The target is a YdhG-like domain-containing protein from Bacteroidota.

Target sequence: MIVNYNEAYNQGMRMNTTISSFAEYLQNIPEESKPKLLELMAIIKEAVPQAEEGISYGIPTYKYLGGLVAVGATKKHVAFYVMSNSVLNHFENQLIGMDYATGTIRFKFDGVLPKNLIQEIVKIRVEDNEYIYSQRKTKKK

Starting nanobody, numbered sequentially along the chain: QVQLVESGGGLVQPGRSLRLSCAASGYTLSNFYIAWYRQAPGKQRELVASIFKDGSTSYADSVKGRFTISRDNGKNTVYLQMNSLKPEDTAVYYCNVRQPNYWGQGTQVTVSS

A model of the two together, with the target as the first chain:
Amino acid sequence: MIVNYNEAYNQGMRMNTTISSFAEYLQNIPEESKPKLLELMAIIKEAVPQAEEGISYGIPTYKYLGGLVAVGATKKHVAFYVMSNSVLNHFENQLIGMDYATGTIRFKFDGVLPKNLIQEIVKIRVEDNEYIYSQRKTKKK
Amino acid sequence: QVQLVESGGGLVQPGRSLRLSCAASGYTLSNFYIAWYRQAPGKQRELVASIFKDGSTSYADSVKGRFTISRDNGKNTVYLQMNSLKPEDTAVYYCNVRQPNYWGQGTQVTVSS
């Protein structure tokens, strides 16, 4: 498609600026990842229906008094971005045997999502954000 | 300063019950996630039960149906009711708050005939 710099620039700008929703993100990921990513999104939505949904750094992000969690997909897995090593350390015994590192848990497309663990993680992230927010309010005065 | 004091541990026969208490001062437990952990000799600590701000609870598979976590906001205390105790439940039990991260000194539970 790209044949010269001006055409690449115009197409690049439109492609780079168009992902603005979960639905648009889903159109741009591998088909085989969609069912598992949708399952993960539903689990998170059930736990924190009040979270604002948006796109940050090109991926579906949940916000509640700040960044909460995010999700994404690659050719090989669905990623759950917890955004807290402290939370992952808290659940270290429940994470034995799982594929995780630095703030992230990875799920294969054909595995069973650990619904209860995911929802507990999200709830703790909610409470962590509420605590941080309350500390900002008390320090203002 | 936050202080967490566990109590209610002891030596009991298998099949019996104990109720552990975690009393807090300098910290209002009702506003936060609170957890019970246990650590048996030679093992890493294990998350046993937790109670969220909204009152929902979670349990390790090994204790589901036998243990119940609850909270009394009037006493600023969290409880762990442990029924049908087994020798495998023998451990030091700790309560923990996350924010800020504080642990009690622990209370020993020994289940032995």

All structures and binding changes described here are computed predictions rather than experimental observations.

The first mutant changed the nanobody's Arg98 to Tyr in CDR3, and predicted affinity fell sharply. Arginine had formed a salt bridge with the target's Asp128, hydrogen-bonded to Ser86 and touched Ile124. The mutant could not be placed reliably on the target, so the tyrosine's contacts were unknown. The starting design remained the parent.

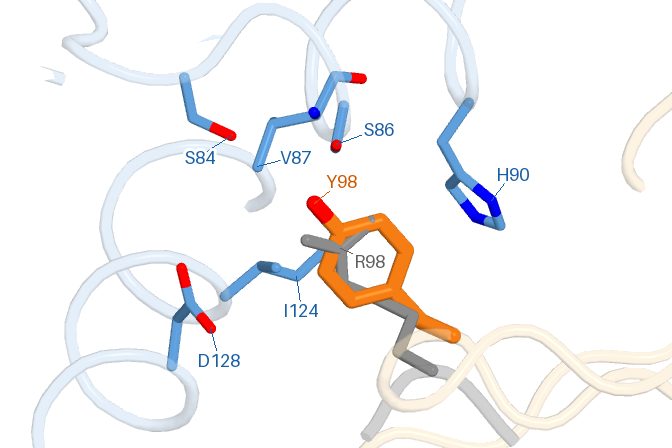
Arg98 to Tyr, with the old side chain gray, the new one orange, and target residues including Ser86, Ile124 and Asp128 blue. The close-ups each come from a single predicted structure, whose polar contacts are dashed; only those that persist from model to model count as bonds in the text.

Swapping Tyr33 to Arg in CDR1 gave a better predicted binder. The tyrosine's contacts with the target's His90 gave way to a salt bridge with Glu120, while the contact with Ile124 and a backbone hydrogen bond to Glu127 persisted. The nanobody's Ser50 also gained a hydrogen bond to Glu120. A long, positive side chain appeared to suit this acidic spot on the target's helix, and the mutant became the parent.

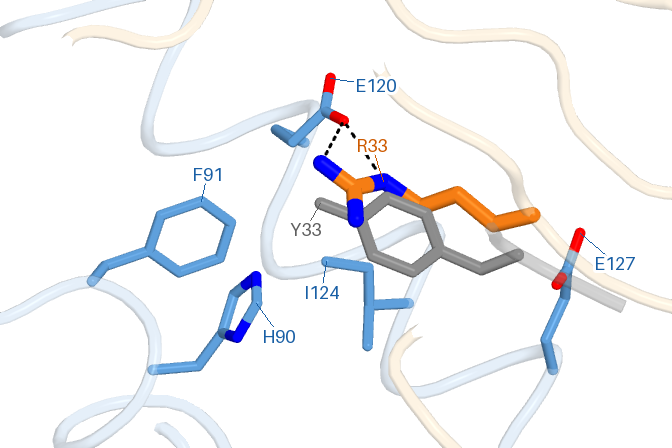
Arg33 in place of Tyr, shown with the target's His90, Glu120, Ile124 and Glu127.

The next mutant combined Arg33 to Lys with Gln99 to Asn in CDR3, and came out far behind in the prediction. In the parent, Arg33 paired with the target's Glu120 and Gln99 hydrogen-bonded to Asp128. Both swaps preserved the general chemistry but shortened the reach, which may have mattered. With no dependable model of the complex, neither could be singled out, and both were dropped.

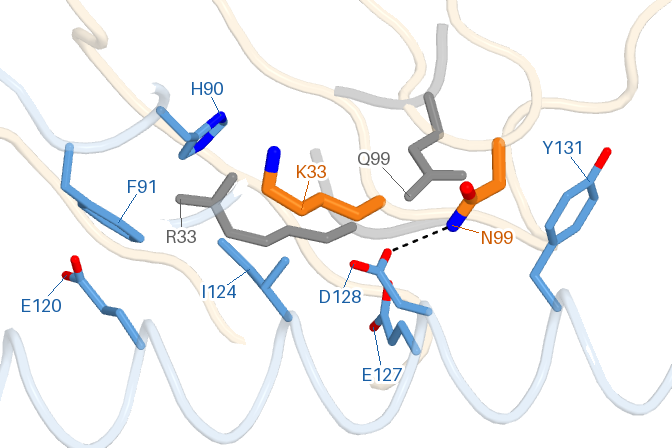
Arg33 to Lys and Gln99 to Asn, with the target's Glu120, Glu127 and Asp128.

Arg98 to Tyr, made this time with Arg33 present, was predicted to boost binding. The salt bridge to the target's Asp128 disappeared, as did the hydrogen bond from the nanobody's Gln99 to that residue. In exchange, the ring lay against the target's Ser86, Val87, His90 and Ile124, and the tyrosine hydrogen-bonded to the backbone of Val87. The same swap had thus given opposite results in two parents. Perhaps replacing Tyr33 had freed room near the target's His90, or Arg33 supplied an anchor that made the old salt bridge dispensable. Tyr98 was carried forward.

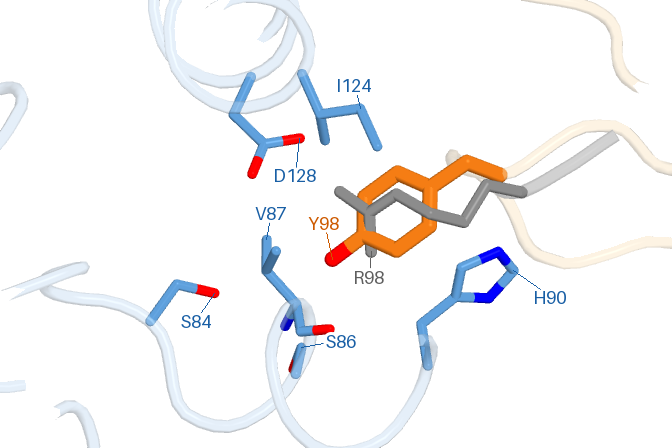
Arg98 to Tyr, shown with the target's Ser86, Val87, His90, Ile124 and Asp128.

Ser58 to Asn in CDR2 left predicted affinity about the same. Asparagine retained the serine's hydrogen bond to the target's Glu120 and added one to the backbone of Asn116. The extra bond brought no evident benefit, possibly because it only replaced a bond to water. The parent kept Ser58.

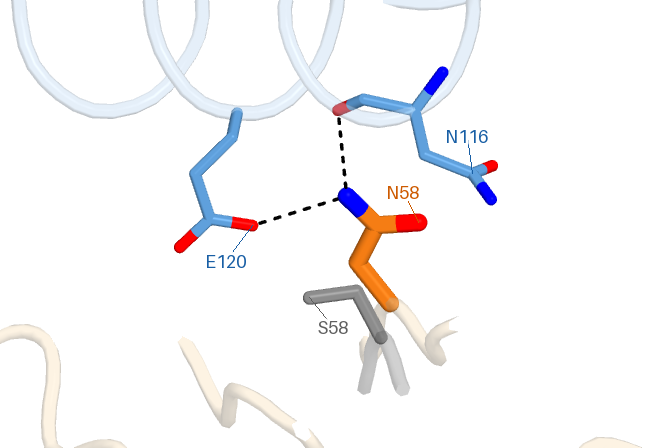
Ser58 to Asn, with the target's Asn116 and Glu120.

Changing Arg33 to Leu produced a much poorer predicted binder. Leucine could offer a hydrophobic surface to the target's Ile124, but nothing to replace the salt bridge with Glu120. That loss was a likely cause, although the mutant's placement was too uncertain to inspect. Arg33 stayed.

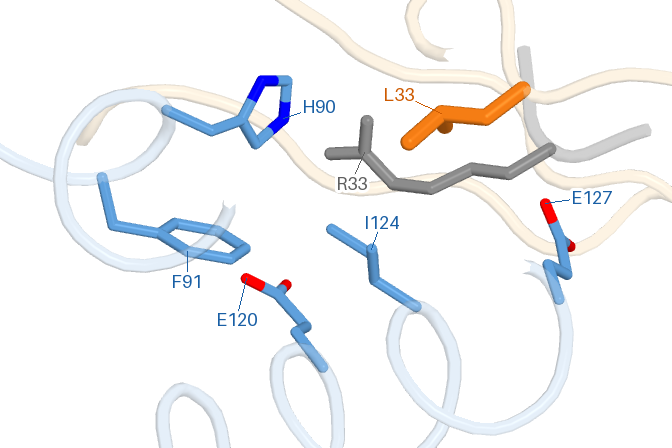
Arg33 to Leu, with the target's Glu120, Ile124 and Glu127.

Two CDR1 swaps, Asn31 to Lys and Ile34 to Thr, were together predicted to be helpful. Neither position made lasting contact with the target before or after, so the contacts did not explain the gain, and the credit could not be divided. Both swaps passed into the new parent.

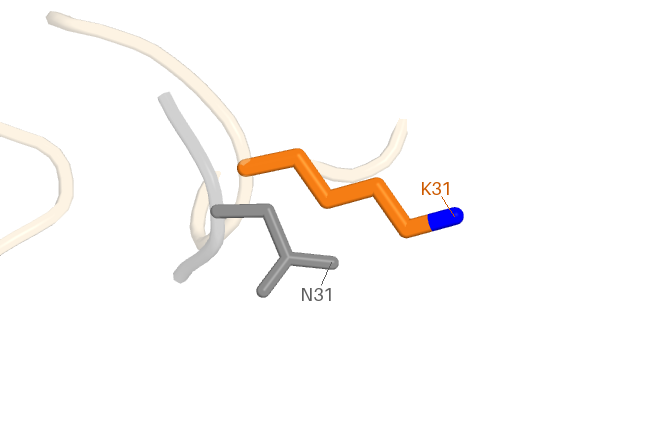
Asn31 to Lys, with no target residue near enough to be drawn.

When Arg33 was changed back to Tyr, predicted affinity dropped steeply. Tyrosine still touched the target's Glu120 and Ile124 and kept the backbone hydrogen bond to Glu127, and the nanobody's Gln99 gained a contact with Tyr131. The salt bridge was gone, however, suggesting that filling the space was no substitute for pairing with the charge. The swap was discarded.

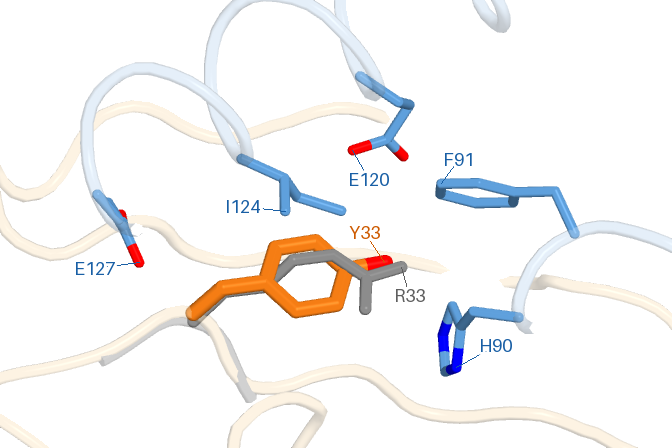
Arg33 to Tyr, with the target's His90, Glu120, Ile124 and Glu127.

With Pro100 to Ile in CDR3, the mutant came out ahead in the prediction. Neither side chain held a steady contact with the target in this setting. Elsewhere, the nanobody's Lys31 came to rest against the target's Tyr131, and Gln99 gained a hydrogen bond to Glu127. Removing proline's backbone constraint may have let the loops settle differently. This mutant became the parent.

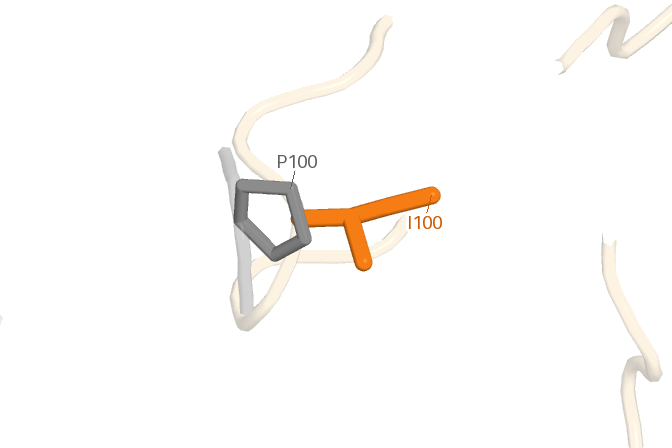
Pro100 to Ile, with no target residue within drawing range.

Ser50 to Thr in CDR2, paired with Tyr98 to Phe, was predicted to diminish binding greatly. Threonine preserved the hydrogen bond to the target's Glu120 and added close contact with it. Phenylalanine kept the ring contacts but, lacking a hydroxyl, lost the hydrogen bonds that Tyr98 made in this parent to the target's Ser86 and Val87 backbone. The nanobody's Ser58 also lost its bond to Glu120. Either the missing hydroxyl or crowding by threonine's methyl group could have been responsible, and neither swap was kept.

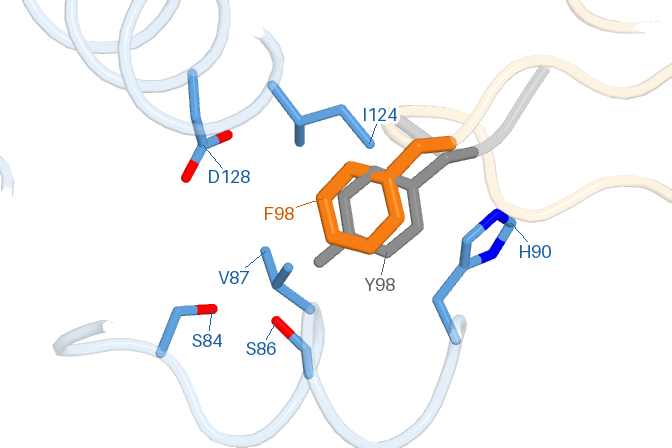
Tyr98 to Phe, with the target's Ser86, Val87, His90 and Ile124.

Arg33 to Tyr, repeated in the parent carrying Ile100, was again predicted to be very harmful. This time tyrosine hydrogen-bonded to the target's Glu120, but a neutral bond seemed a poor replacement for the salt bridge. The nanobody's framework residues Gln44 and Arg45 also lost contacts with the target's Asn93 and Gln94, respectively. The parent retained arginine.

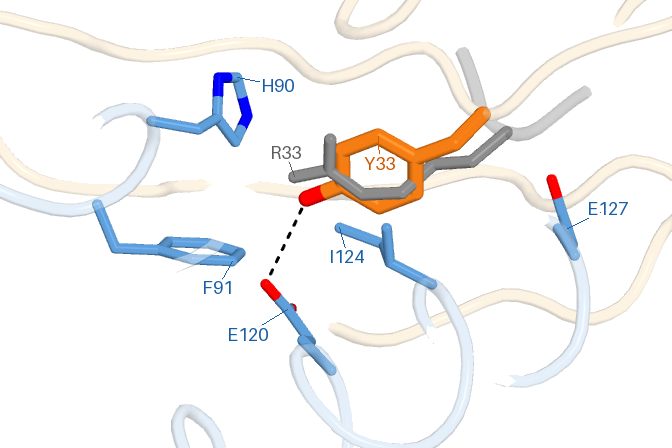
Tyr33 in place of Arg, shown with the target's Glu120, Ile124 and Glu127.

Ser56 to Asp in CDR2 was predicted to be harmless, though no improvement. A hydrogen bond to the target's Lys123 became a salt bridge. Charged groups pay a price for shedding water, which may have cancelled the added attraction here. Ser56 remained.

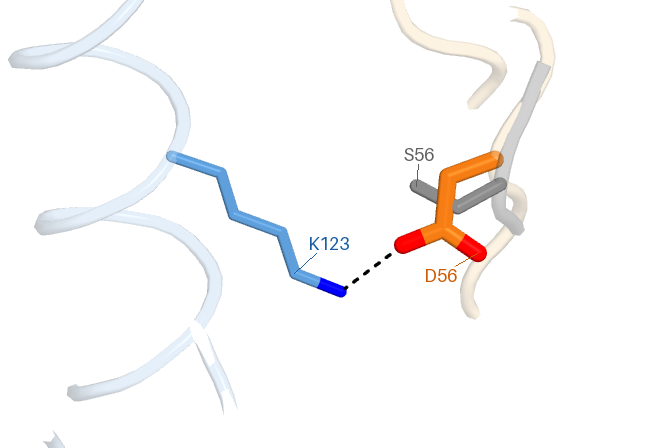
Ser56 to Asp, with the target's Lys123.

The mutant with Tyr98 to Gln fell far behind the parent in the prediction. Glutamine made a hydrogen bond to the target's His90 but gave up the tyrosine's bonds and its broad contact with Ser86, Val87, His90 and Ile124. Framework contacts shifted too, and the nanobody's Tyr37 lost its own bond to His90. Glutamine was probably too short and polar to cover this patch, and it was not adopted.

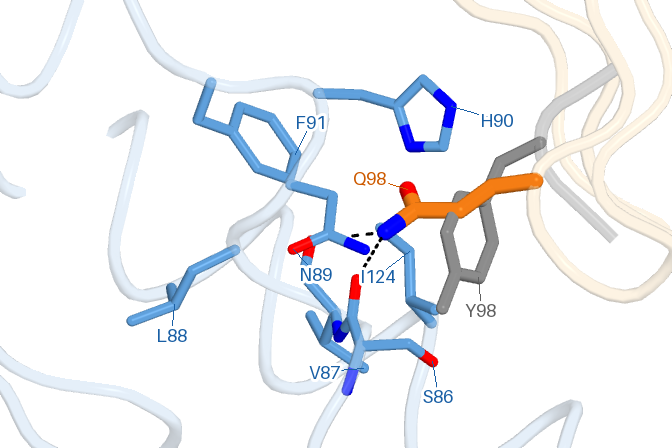
Tyr98 to Gln, with the target's Ser86, Val87, His90 and Ile124.

Phe52 to Leu in CDR2 caused a large fall in predicted affinity. The ring had rested against the target's Glu120 and Lys123, whereas leucine reached only Lys123. Neighboring contacts weakened as well, including the hydrogen bond from the nanobody's Ser56 to Lys123. A broad, flat ring apparently covered the carbon stems of these charged side chains better than a branched one could. Phe52 was retained.

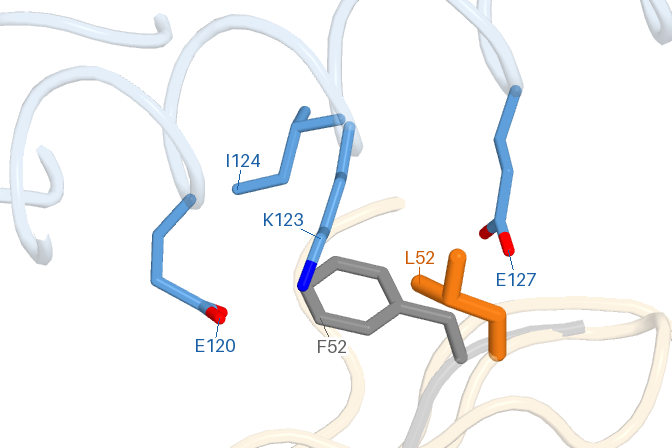
Phe52 to Leu, with the target's Glu120, Lys123, Ile124 and Glu127.

Tyr98 to Lys made little difference to predicted binding. Lysine lost the contact with the target's Ile124 and the bond to the Val87 backbone, but still hydrogen-bonded to Ser86 and lay along Ser86, Val87 and His90. A long carbon chain with a polar tip could apparently do the job without an aromatic ring. The parent kept Tyr98.

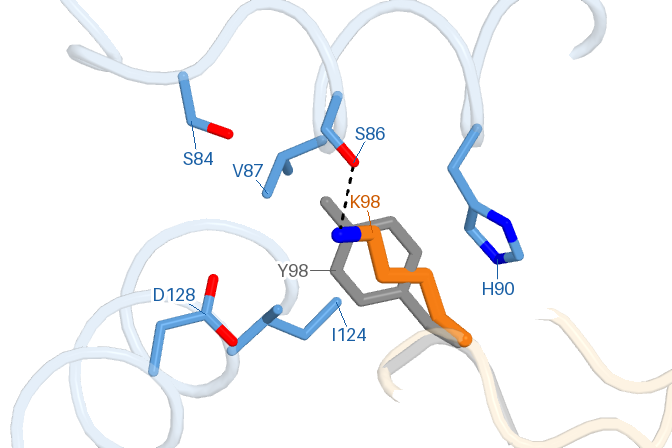
Tyr98 to Lys, with the target's Ser86, Val87, His90 and Ile124.

The best design overall carried Asn31 to Lys, Tyr33 to Arg, Ile34 to Thr, Arg98 to Tyr and Pro100 to Ile. It was a far better predicted binder than the starting nanobody, with a confidently modelled interface.

Final sequence: QVQLVESGGGLVQPGRSLRLSCAASGYTLSKFRTAWYRQAPGKQRELVASIFKDGSTSYADSVKGRFTISRDNGKNTVYLQMNSLKPEDTAVYYCNVYQINYWGQGTQVTVSS

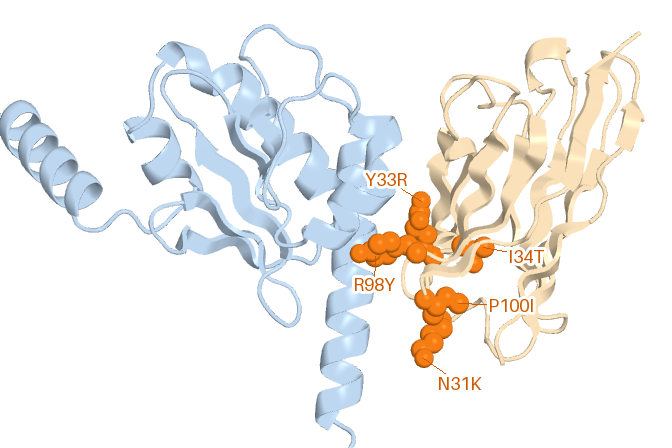
The final complex, with the target pale blue, the nanobody pale orange, and side chains that differ from the start as orange spheres.

The predictions favored a binder that engaged two helical stretches of the target. On the stretch bearing Glu120, Lys123 and Ile124, they favored arginine at nanobody position 33 for its salt bridge and phenylalanine at 52 for its broad ring. On the stretch bearing Ser86, Val87 and His90, they favored a long side chain with a hydrogen-bonding tip at position 98: tyrosine, provided Arg33 was present, or about equally lysine. Positions 56 and 58 tolerated the polar alternatives tried without gaining from them. Ile100 and the Lys31 and Thr34 pair helped, possibly indirectly.

The swaps to avoid, by these predictions, were tyrosine or leucine at 33, leucine at 52 and glutamine at 98. Lys33 with Asn99, and Thr50 with Phe98, were also disfavored, though only tested as pairs.